The target was a galectin from Candidatus Sungbacteria.

Target sequence, possibly a single domain of the protein: MNGDIENFDEVTTKGGDLYKKFSPVRCPYFGGDVYFNASGLEHLKFKRPRYARSRRDQYMRFKVLFLVPEVLCLSHTVQGVWETKHFERVRIHSRTDIILKHVTYYEFIAVIRRVRIKIVIKQIEDGQRFFLEHYPFWGSQ

Starting minibinder sequence: RRRRFVEVRTADGRVRYRDPGFPDIPEFVIDELLEAAARADVAEQRLRVRAGGQSYLVVVRRLRDPDGEPIQVLTAQVLDR

Predicted complex (target, then binder):
């Protein structure tokens, strides 16, 4: 416990710097690119706005972040697909309207370098595919 | 024959109550729906879920409990084919 806390700043800083260097990754399952934006970086720290993840949760996500591009570029299958419809705020001319948009989430689960990891990709309508979040999970047994 | 299931969560997403048989929905999906509802300032969001060969319409609502504390109430309704 204390050992993880002791190098927390090192791991999260290095992970944040790494994330900012990510280029779009071609994922074989999609036959196209997955993009990384500021929202994905925030999800390493926050479950939702104003709901920070615990330091241990953040640490683990940052520690294995380097695996995300590697898993995505090797992924030919997806392990989960979730289709939703979100009310979204959109700007139309000088006004803001609320419209219903189709949003799809893709779950990739892989074991790589002895780490079991889930990666979630978000796509609004037919737009670009963005990394949403990832996390390691150890509770296979 | 049960056709409707309820789950109640705190504002931060912890399950306070869940009917037996409520469909298993990943936390990230629920979080995304709650954030979209907050951004759009709407009281509810909806999704369709398949679980155990059964389809559900799930409605996520932002409400308050009798003490005035914000809660999230999810209802899952069995869909006929």
């Amino acid at each position: 416990m204390n050992g993880d806390i002791e190098n927390f700043d090192e791991v999260t800083t290095k992970g944040g710097d790494l994330y900012k260097k990510f280029s779009p990754v071609r994922c074989p399952y999609f036959g196209g690119d997955v993009y990384f934006n500021a929202s994905g970086l925030e999800h390493l720290k926050f479950k939702r706005p104003r709901y920070a993840r615990s330091r241990r949760d953040q640490y683990m996500r940052f520690k294995v972040l380097f695996l995300v591009p590697e898993v995505l570029c090797l992924s030919h299958t997806v392990q989960g697909v979730w289709e939703t419809k979100h009310f979204e705020r959109v700007r139309i001319h000088s006004r803001t309207d609320i419209i219903l948009k189709h949003v799809t989430y893709y779950e990739f689960i892989a074991v790589i370098r002895r780490v079991r990891i889930k990666i979630v990709i978000k796509q609004i309508e037919d737009g670009q595919r963005f990394f949403l979040e990832h996390y390691p999970f150890w509770g296979s047994q | 024959r049960r056709r409707r299931f309820v789950e109640v969560r705190t504002a931060d997403g912890r399950v306070r109550y869940r009917d037996p048989g409520f469909p298993d929905i990943p936390e990230f999906v629920i979080d995304e729906l709650l954030e979209a509802a907050a951004r759009a300032d709407v009281a509810e969001q909806r999704l369709r879920v398949r679980a155990g060969g059964q389809s559900y319409l799930v409605v996520v609502r932002r409400l308050r409990d009798p003490d005035g504390e914000p809660i999230q109430v999810l209802t899952a309704q069995v869909l006929d084919r």

All structures and effects described here came from prediction rather than measurement, and may not reflect real binding.

Introducing Asp12 to Glu, Glu44 to Arg and Val49 to Thr into the starting binder lowered its predicted affinity, so the start remained the template, the best design so far. Binder Asp12, in a loop, had rested against target Tyr51, which the longer Glu only grazed. On the binder's third strand, Arg44 found no steady partner, while Thr49 still touched target Trp82. The whole binder also shifted, making the loss hard to assign to one edit.

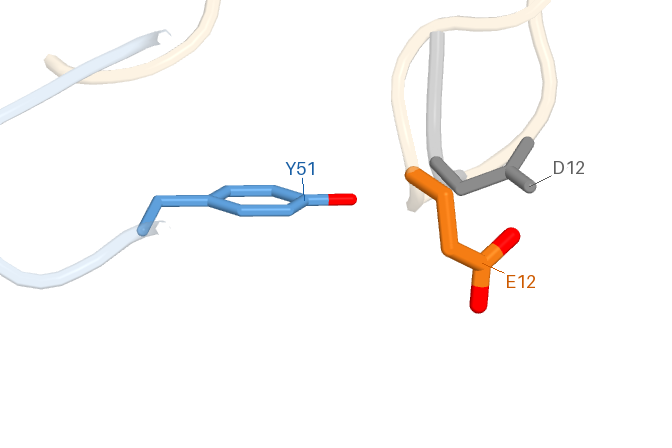
Asp12 to Glu near target Tyr51, with the old binder laid onto the new pose, the old side chain gray, the new one orange and target residues blue. These views use one predicted model apiece and draw its polar contacts as dashes; the text goes by what most predictions agree on, which may be fewer bonds.

Binding was next assessed for Pro26 to Val, Arg39 to His and Arg46 to Gln, and this design was predicted to bind far less strongly than the template. Binder Pro26 had lain against target Trp82 just before the first helix, and binder Arg39 had formed a salt bridge with target Glu88. Arg46 had made little contact. The design could not be placed reliably on the target, so its new contacts were unknown.

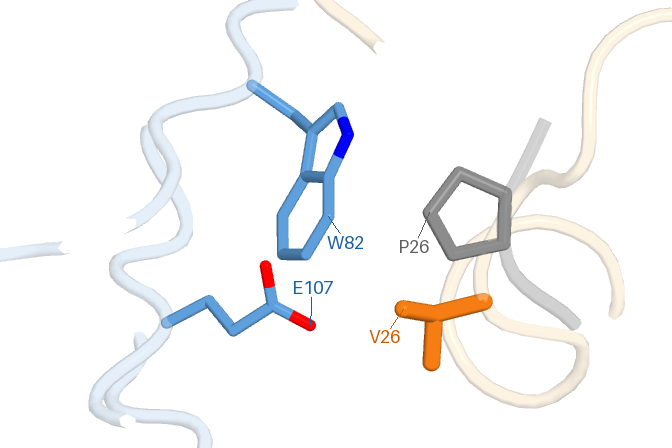
Pro26 to Val, with target Trp82 and Glu107.

The design with Glu32 to Asp, Ala36 to Leu and Arg48 to Val gave a predicted gain in affinity. In the binder's first helix, the shorter Asp32 kept the hydrogen bond to target Tyr105 and the salt bridge to Lys122, while Leu36 reached target Glu88 as well as His86. On the third strand, binder Arg48 had hardly met the target, whereas Val48 packed against target Phe87 and made a backbone hydrogen bond with Lys85. Valine favors strands and may have helped the two backbones pair, although no edit was tested alone. All three were carried forward in the new template.

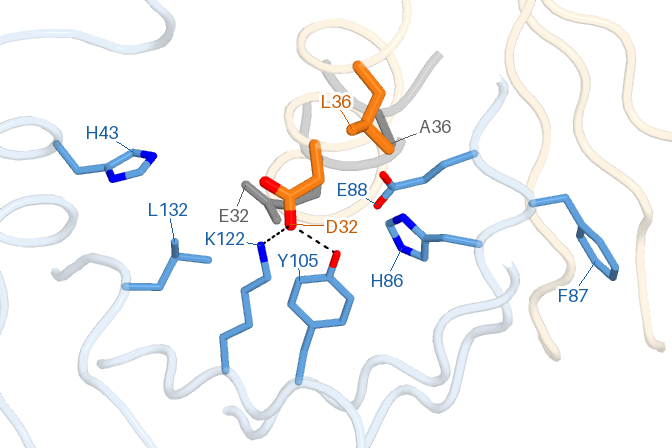
Glu32 to Asp and Ala36 to Leu, with target His86, Glu88, Tyr105 and Lys122 among the residues drawn.

Owing to Asp24 to Pro, Asp31 to Ile and Leu34 to Phe, the complex was predicted to weaken. Binder Asp31, in the first helix, had formed salt bridges with target Lys47 and Arg48. Ile could not pair with those charges and scarcely reached either residue, a plausible cause of the loss. Binder position 24 remained at the fringe of target Trp82, and Phe34 lay against target Arg48 as Leu had. The template was kept.

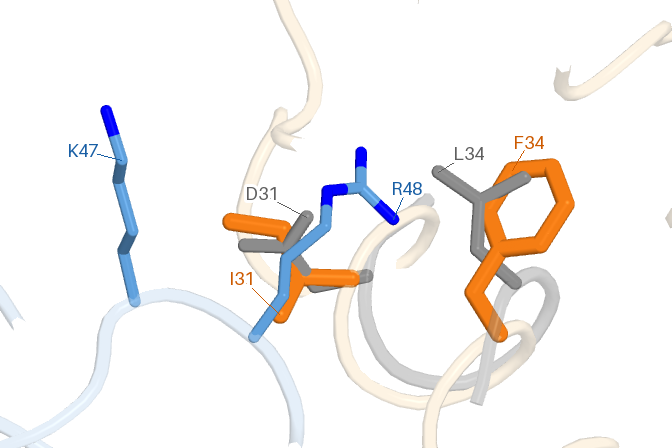
Asp31 to Ile and Leu34 to Phe, with target Lys47 and Arg48.

Introducing Glu35 to Asp and Leu36 to Phe into the binder's first helix lowered its predicted affinity, and neither edit was retained. The shorter acid at position 35 moved from target Pro49 to Arg48. Phe36 kept the contact with target Glu88 but lost the one with His86, suggesting that a rigid ring fitted there less well than leucine.

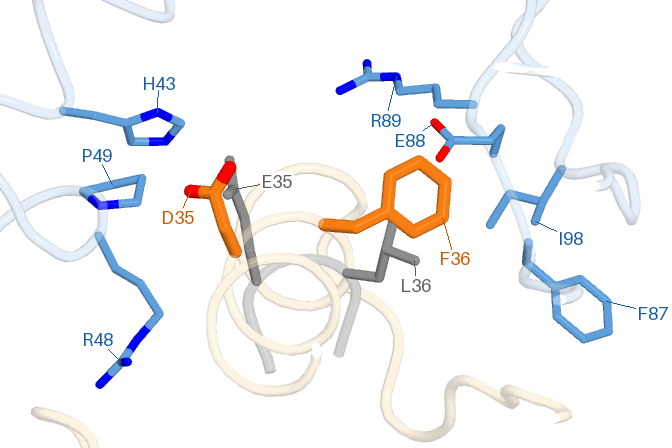
Leu36 to Phe and Glu35 to Asp, with target Arg48, Pro49 and Glu88 among the residues drawn.

Assessed for binding, the design with Glu44 to Ala and Leu47 to Val was predicted to hold the target less strongly than the template. Both edits lay on the third strand. Ala44 gave up a salt bridge with target Arg89, and binder Val42 and Gln45 lost their contacts with that arginine too. Val47 still touched target His86 and added Lys85, so the loosening around Arg89 seemed the likelier explanation.

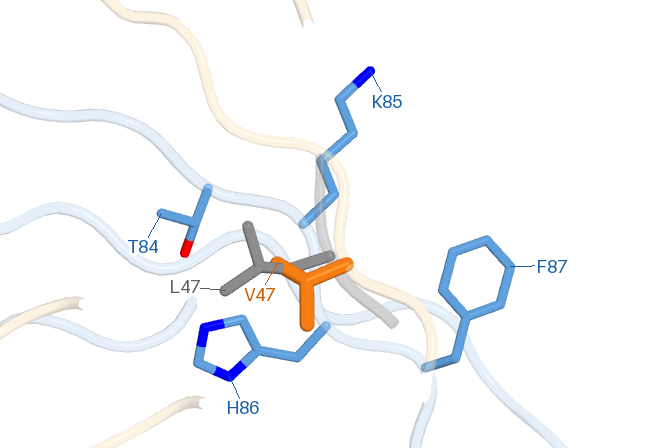
Leu47 to Val, with target Thr84, Lys85, His86 and Phe87.

Asp24 to Ser with Glu35 to Asn left predicted affinity about level, and the template stood. Binder Ser24, like Asp, only brushed target Trp82. Asn35 traded contact with target Pro49 for contact with Arg48 and a hydrogen bond to the backbone of Lys47. Neither binder position appeared to need its negative charge.

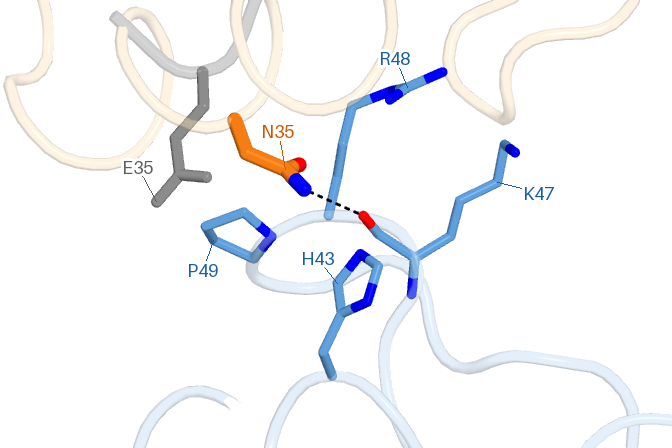
Glu35 to Asn, with target His43, Lys47, Arg48 and Pro49.

Owing to Pro26 to His and Val29 to Thr, the modelled complex weakened greatly, and no trustworthy pose emerged. In the template, binder Pro26 and Val29 sat against the target's aromatic Trp82 and Tyr105, respectively, and both replacements were more polar. A second design lacking Pro26 had now lost its placement, hinting that proline's rigid ring mattered, though other edits accompanied it each time.

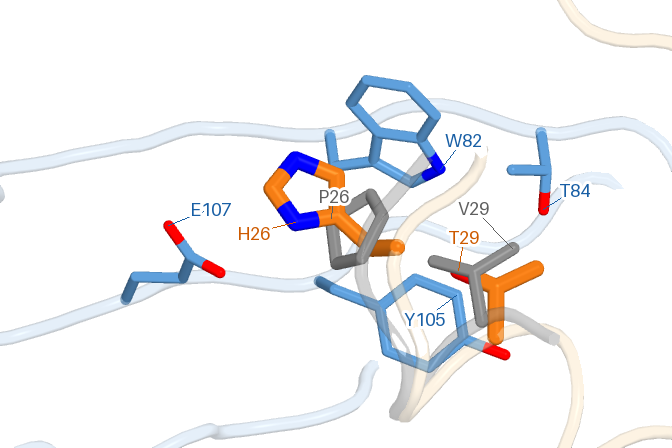
Val29 to Thr and Pro26 to His, with target Trp82, Thr84, Tyr105 and Glu107.

Introducing Asp32 to Glu, Glu44 to Ala and Arg50 to Ile lowered the binder's predicted affinity. Glu32 preserved the bonds to target Tyr105 and Lys122, and Ile50, on the third strand, gained a backbone hydrogen bond with target Glu83. Ala44, however, again lacked the salt bridge to target Arg89. That recurring loss suggested a role for the acid at binder position 44, which stayed in the template.

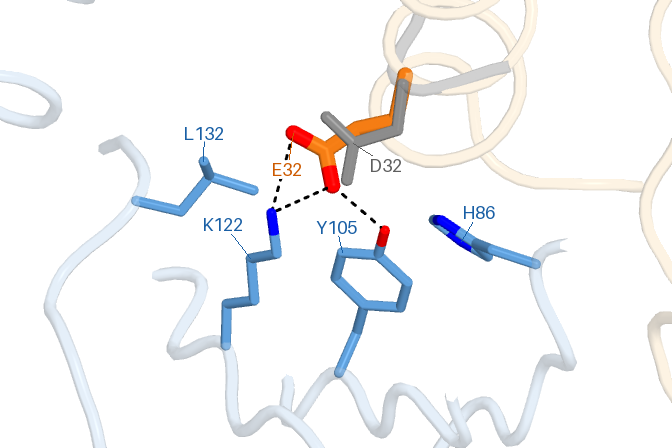
Asp32 to Glu, with target His86, Tyr105, Lys122 and Leu132.

Binding was then assessed for Asp31 to Phe and Ala38 to Glu, both in the first helix, and the design was predicted to bind more strongly than the template. Phe31 surrendered the salt bridges to target Lys47 and Arg48 but still packed against both, as Ile had not. An aromatic face can suit the long chains and positive tips of such residues. Meanwhile Glu38, replacing an alanine with no steady contact, formed a salt bridge with target Arg48, and binder Asp12 picked up target Lys47. Both charges thus found new partners, which may have made room for the ring. The two edits entered the template together.

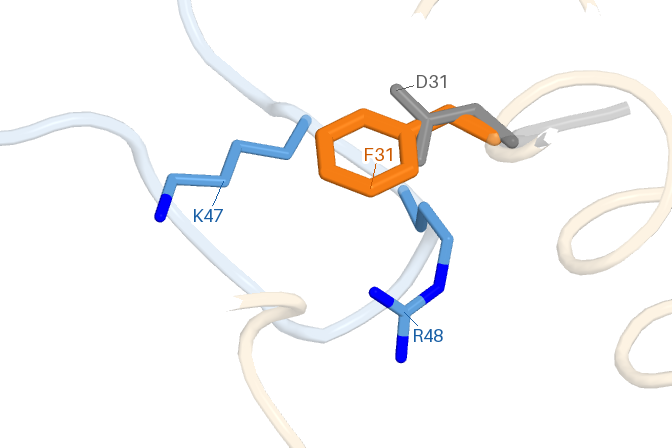
Asp31 to Phe, with target Lys47 and Arg48.

The design with Leu34 to Met and Glu35 to Asp showed roughly unchanged predicted affinity and was not adopted. Binder Met34 covered target Arg48 as Leu had. Glu35 had hydrogen-bonded to target His43 while lying near the like charge of Glu42, whereas Asp35 paired with target Arg48, and both touched Pro49. Tolerance of Asp35 here cast more suspicion on Phe36 in the earlier pairing, although the template had since changed.

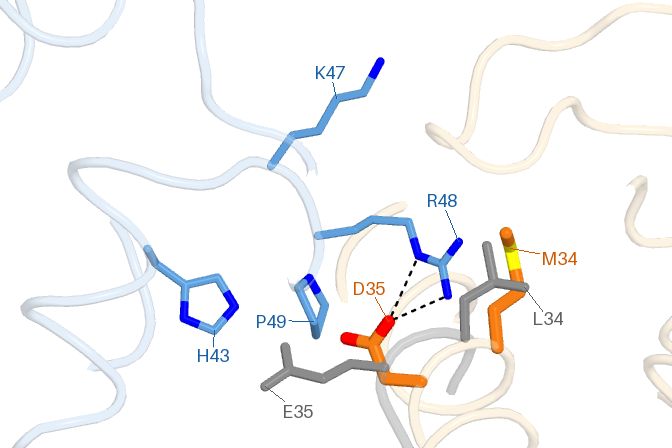
Glu35 to Asp and Leu34 to Met, with target His43, Lys47, Arg48 and Pro49.

Owing to Phe28 to Trp and Asp41 to Ser, the complex was expected to weaken, so the template was retained. In the first helix, Trp28 touched the same target residues as Phe, namely Trp82, Tyr105, Glu107 and Val120. In the loop after that helix, Ser41 kept a backbone hydrogen bond to target Arg91 but lost the salt bridge. The missing charge was the visible difference, though a poorer fit of the larger ring could not be excluded.

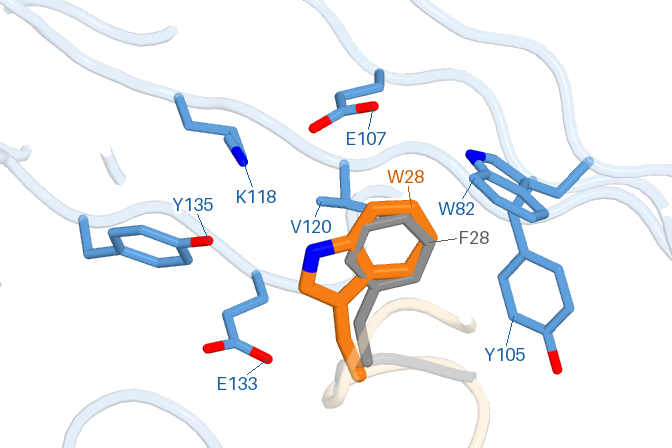
Phe28 to Trp, with target Trp82, Tyr105, Glu107 and Val120 among the residues drawn.

Introducing Phe28 to Tyr and Ala43 to Asp kept the binder's predicted affinity about the same, leaving the template in place. Tyr28 stayed against target Tyr105, Glu107 and Val120, exchanged Trp82 for Leu132, and hydrogen-bonded to Glu107. This site apparently accepted a hydroxyl that had a partner. Binder position 43, in a loop, made no lasting contact with either side chain.

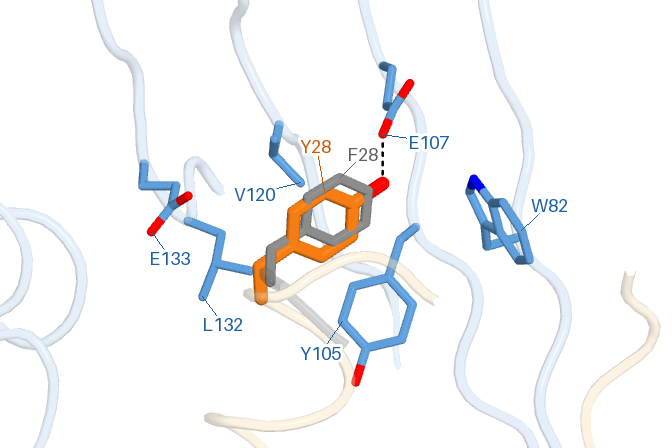
Phe28 to Tyr, with target Trp82, Tyr105, Glu107, Val120, Leu132 and Glu133.

When binding was assessed for Phe31 to Trp, Gln45 to Asp and Leu47 to Val, the design was predicted to bind far less strongly than the template. Binder Gln45 had packed against target Glu88 and Arg89 and hydrogen-bonded to the latter's backbone. The shorter, charged Asp did none of this. Val47 lost target His86, Trp31 kept target Arg48 but not Lys47, and the binder changed position. Damage along the strand and the helix probably combined.

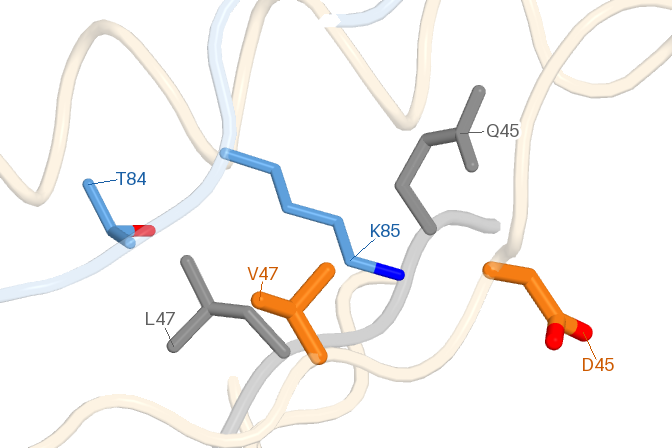
Leu47 to Val and Gln45 to Asp, with target Thr84 and Lys85 and the old binder laid onto the new pose.

Phe28 to Leu with Arg46 to Gln produced a large predicted loss of affinity. The binder moved, and Leu28 left the site by target Trp82 and Val120 to lie against His43, Lys47, Leu132 and Glu133. Binder position 46 lost its backbone pairing with target Phe87 and bonded to Thr84 instead. A hydrophobic side chain without a ring may have been too little to anchor the helix, but Gln46 had also been in an earlier design that fared very poorly.

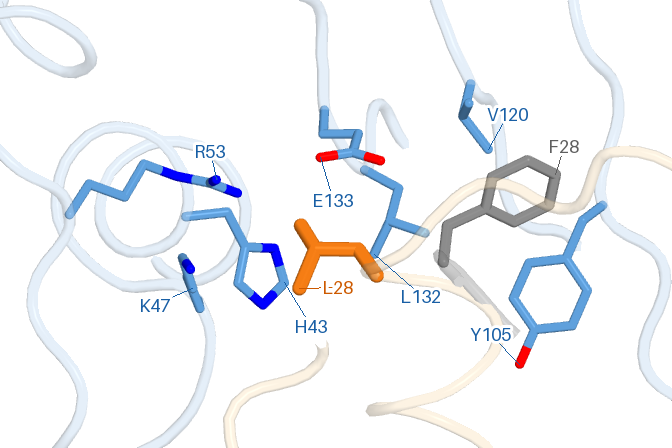
Phe28 to Leu, with target His43, Lys47, Val120, Leu132 and Glu133 among the residues drawn.

Owing to Leu36 to Phe, Val49 to Leu and Arg50 to Tyr, the predicted complex weakened. Binder Tyr50 added packing against target Glu83 and Lys85 and a backbone hydrogen bond with Glu83. However, Leu49 only skimmed target Trp82 and Thr84, where Val had sat closely, suggesting that the compact valine suited this strand better. Phe36 still touched target Glu88, yet again belonged to a design that was set aside.

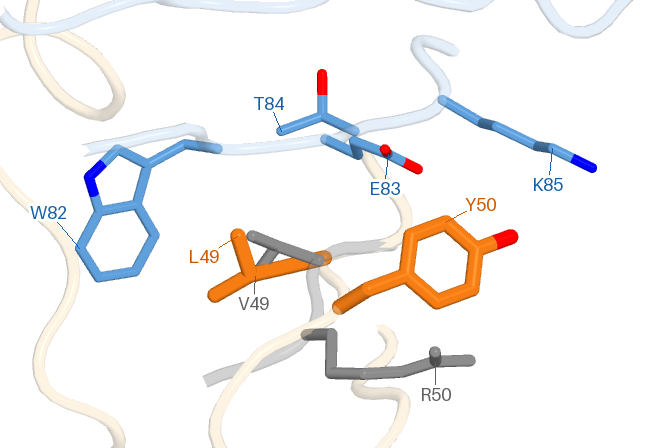
Arg50 to Tyr and Val49 to Leu, with target Trp82, Glu83, Thr84 and Lys85.

Introducing Val29 to Phe, Glu38 to Tyr and Gln45 to Ile sharply lowered the binder's predicted affinity. Phe29 reached target Thr84 as well as Tyr105, but neighboring binder Phe28 lost target Trp82, perhaps through crowding. Tyr38 gave up the salt bridge with target Arg48 and rested on target Arg50. Ile45, like Asp before it, held no steady contact, consistent with a need for glutamine's reach and hydrogen-bonding amide.

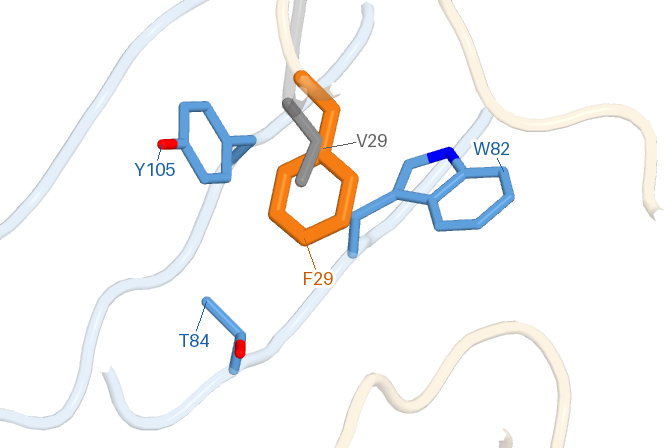
Val29 to Phe, with target Trp82, Thr84 and Tyr105.

Binding was assessed for Asp32 to Gln, Arg39 to Ser and Val48 to His, and the design was predicted to bind much less strongly than the template. Neutral Gln32 reduced the salt bridge with target Lys122 to a hydrogen bond and no longer hydrogen-bonded to Tyr105. Ser39 lost both a salt bridge to target Glu42 and packing on Pro49. Binder His48 kept its backbone bond to target Lys85 but let go of Phe87. Any of these losses could have contributed.

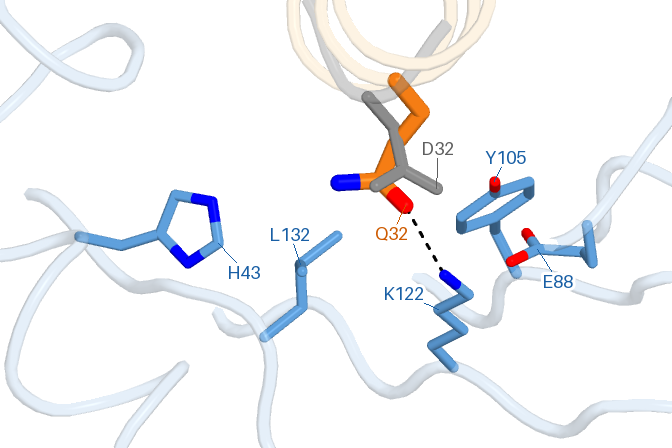
Asp32 to Gln, with target His43, Glu88, Tyr105, Lys122 and Leu132.

The design with Phe28 to Ser and Ala40 to Ser showed a large predicted drop in affinity. The small, polar Ser28 left the aromatic site and hydrogen-bonded to target Glu133, while Ser40, at the helix end, met target Phe87 in a shifted pose. Removing the ring at binder position 28 had now twice accompanied displacement of the binder, supporting its role as an anchor.

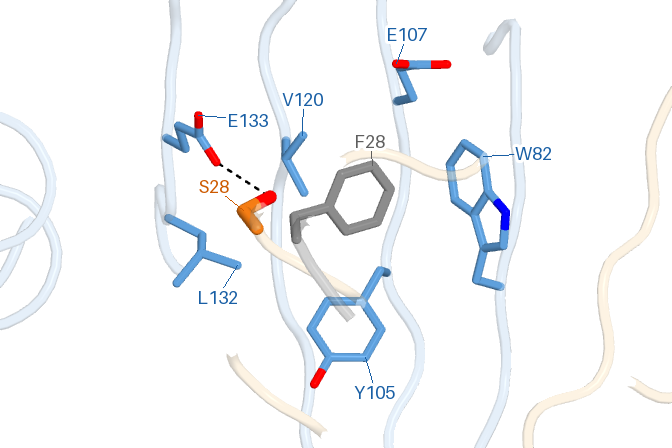
Phe28 to Ser, with target Trp82, Tyr105, Glu107, Val120, Leu132 and Glu133.

The best design overall carried Asp31 to Phe, Glu32 to Asp, Ala36 to Leu, Ala38 to Glu and Arg48 to Val. It had a confidently modelled interface and was predicted to bind far better than the start.

Its sequence: RRRRFVEVRTADGRVRYRDPGFPDIPEFVIFDLLELAERADVAEQRLVVRAGGQSYLVVVRRLRDPDGEPIQVLTAQVLDR

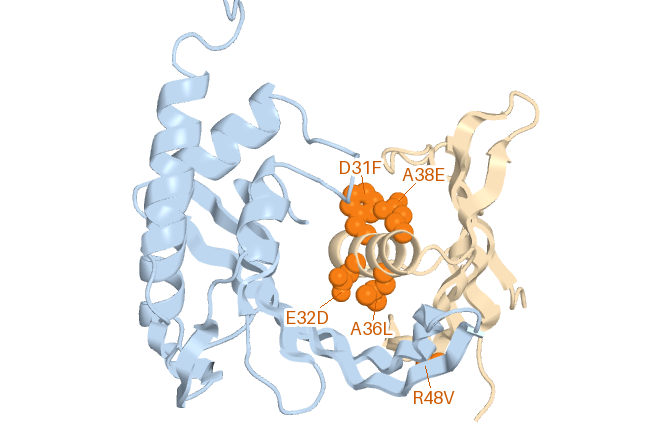
The whole final complex, with the target pale blue, the binder pale orange and side chains that differ from the start as orange spheres.

For this target, the predictions favored a helix anchored by Phe or Tyr at binder position 28, against target Tyr105, Glu107 and Val120, with Pro26 and a compact Val29 nearby. They favored an acid at binder position 32 for target Lys122 and Tyr105, Leu at 36, and Arg at 39 for target Glu42. The target's basic Lys47 and Arg48 were best served by binder Phe31 together with the acids Asp12 and Glu38.

Along the target strand from Trp82 to Arg91, the predictions favored backbone pairing through binder Arg46 and Val48, supported by Gln45, Leu47 and Val49, with Asp41 and Glu44 meeting target Arg91 and Arg89. Binder positions 24, 34, 35 and 43 tolerated some change. The edits to avoid, with the caution that each was judged in company with others, were those that removed the ring at 28, replaced Pro26 or Gln45, enlarged the side chains at 29, 36 or 49 in the template, or took away a salt bridge without supplying another.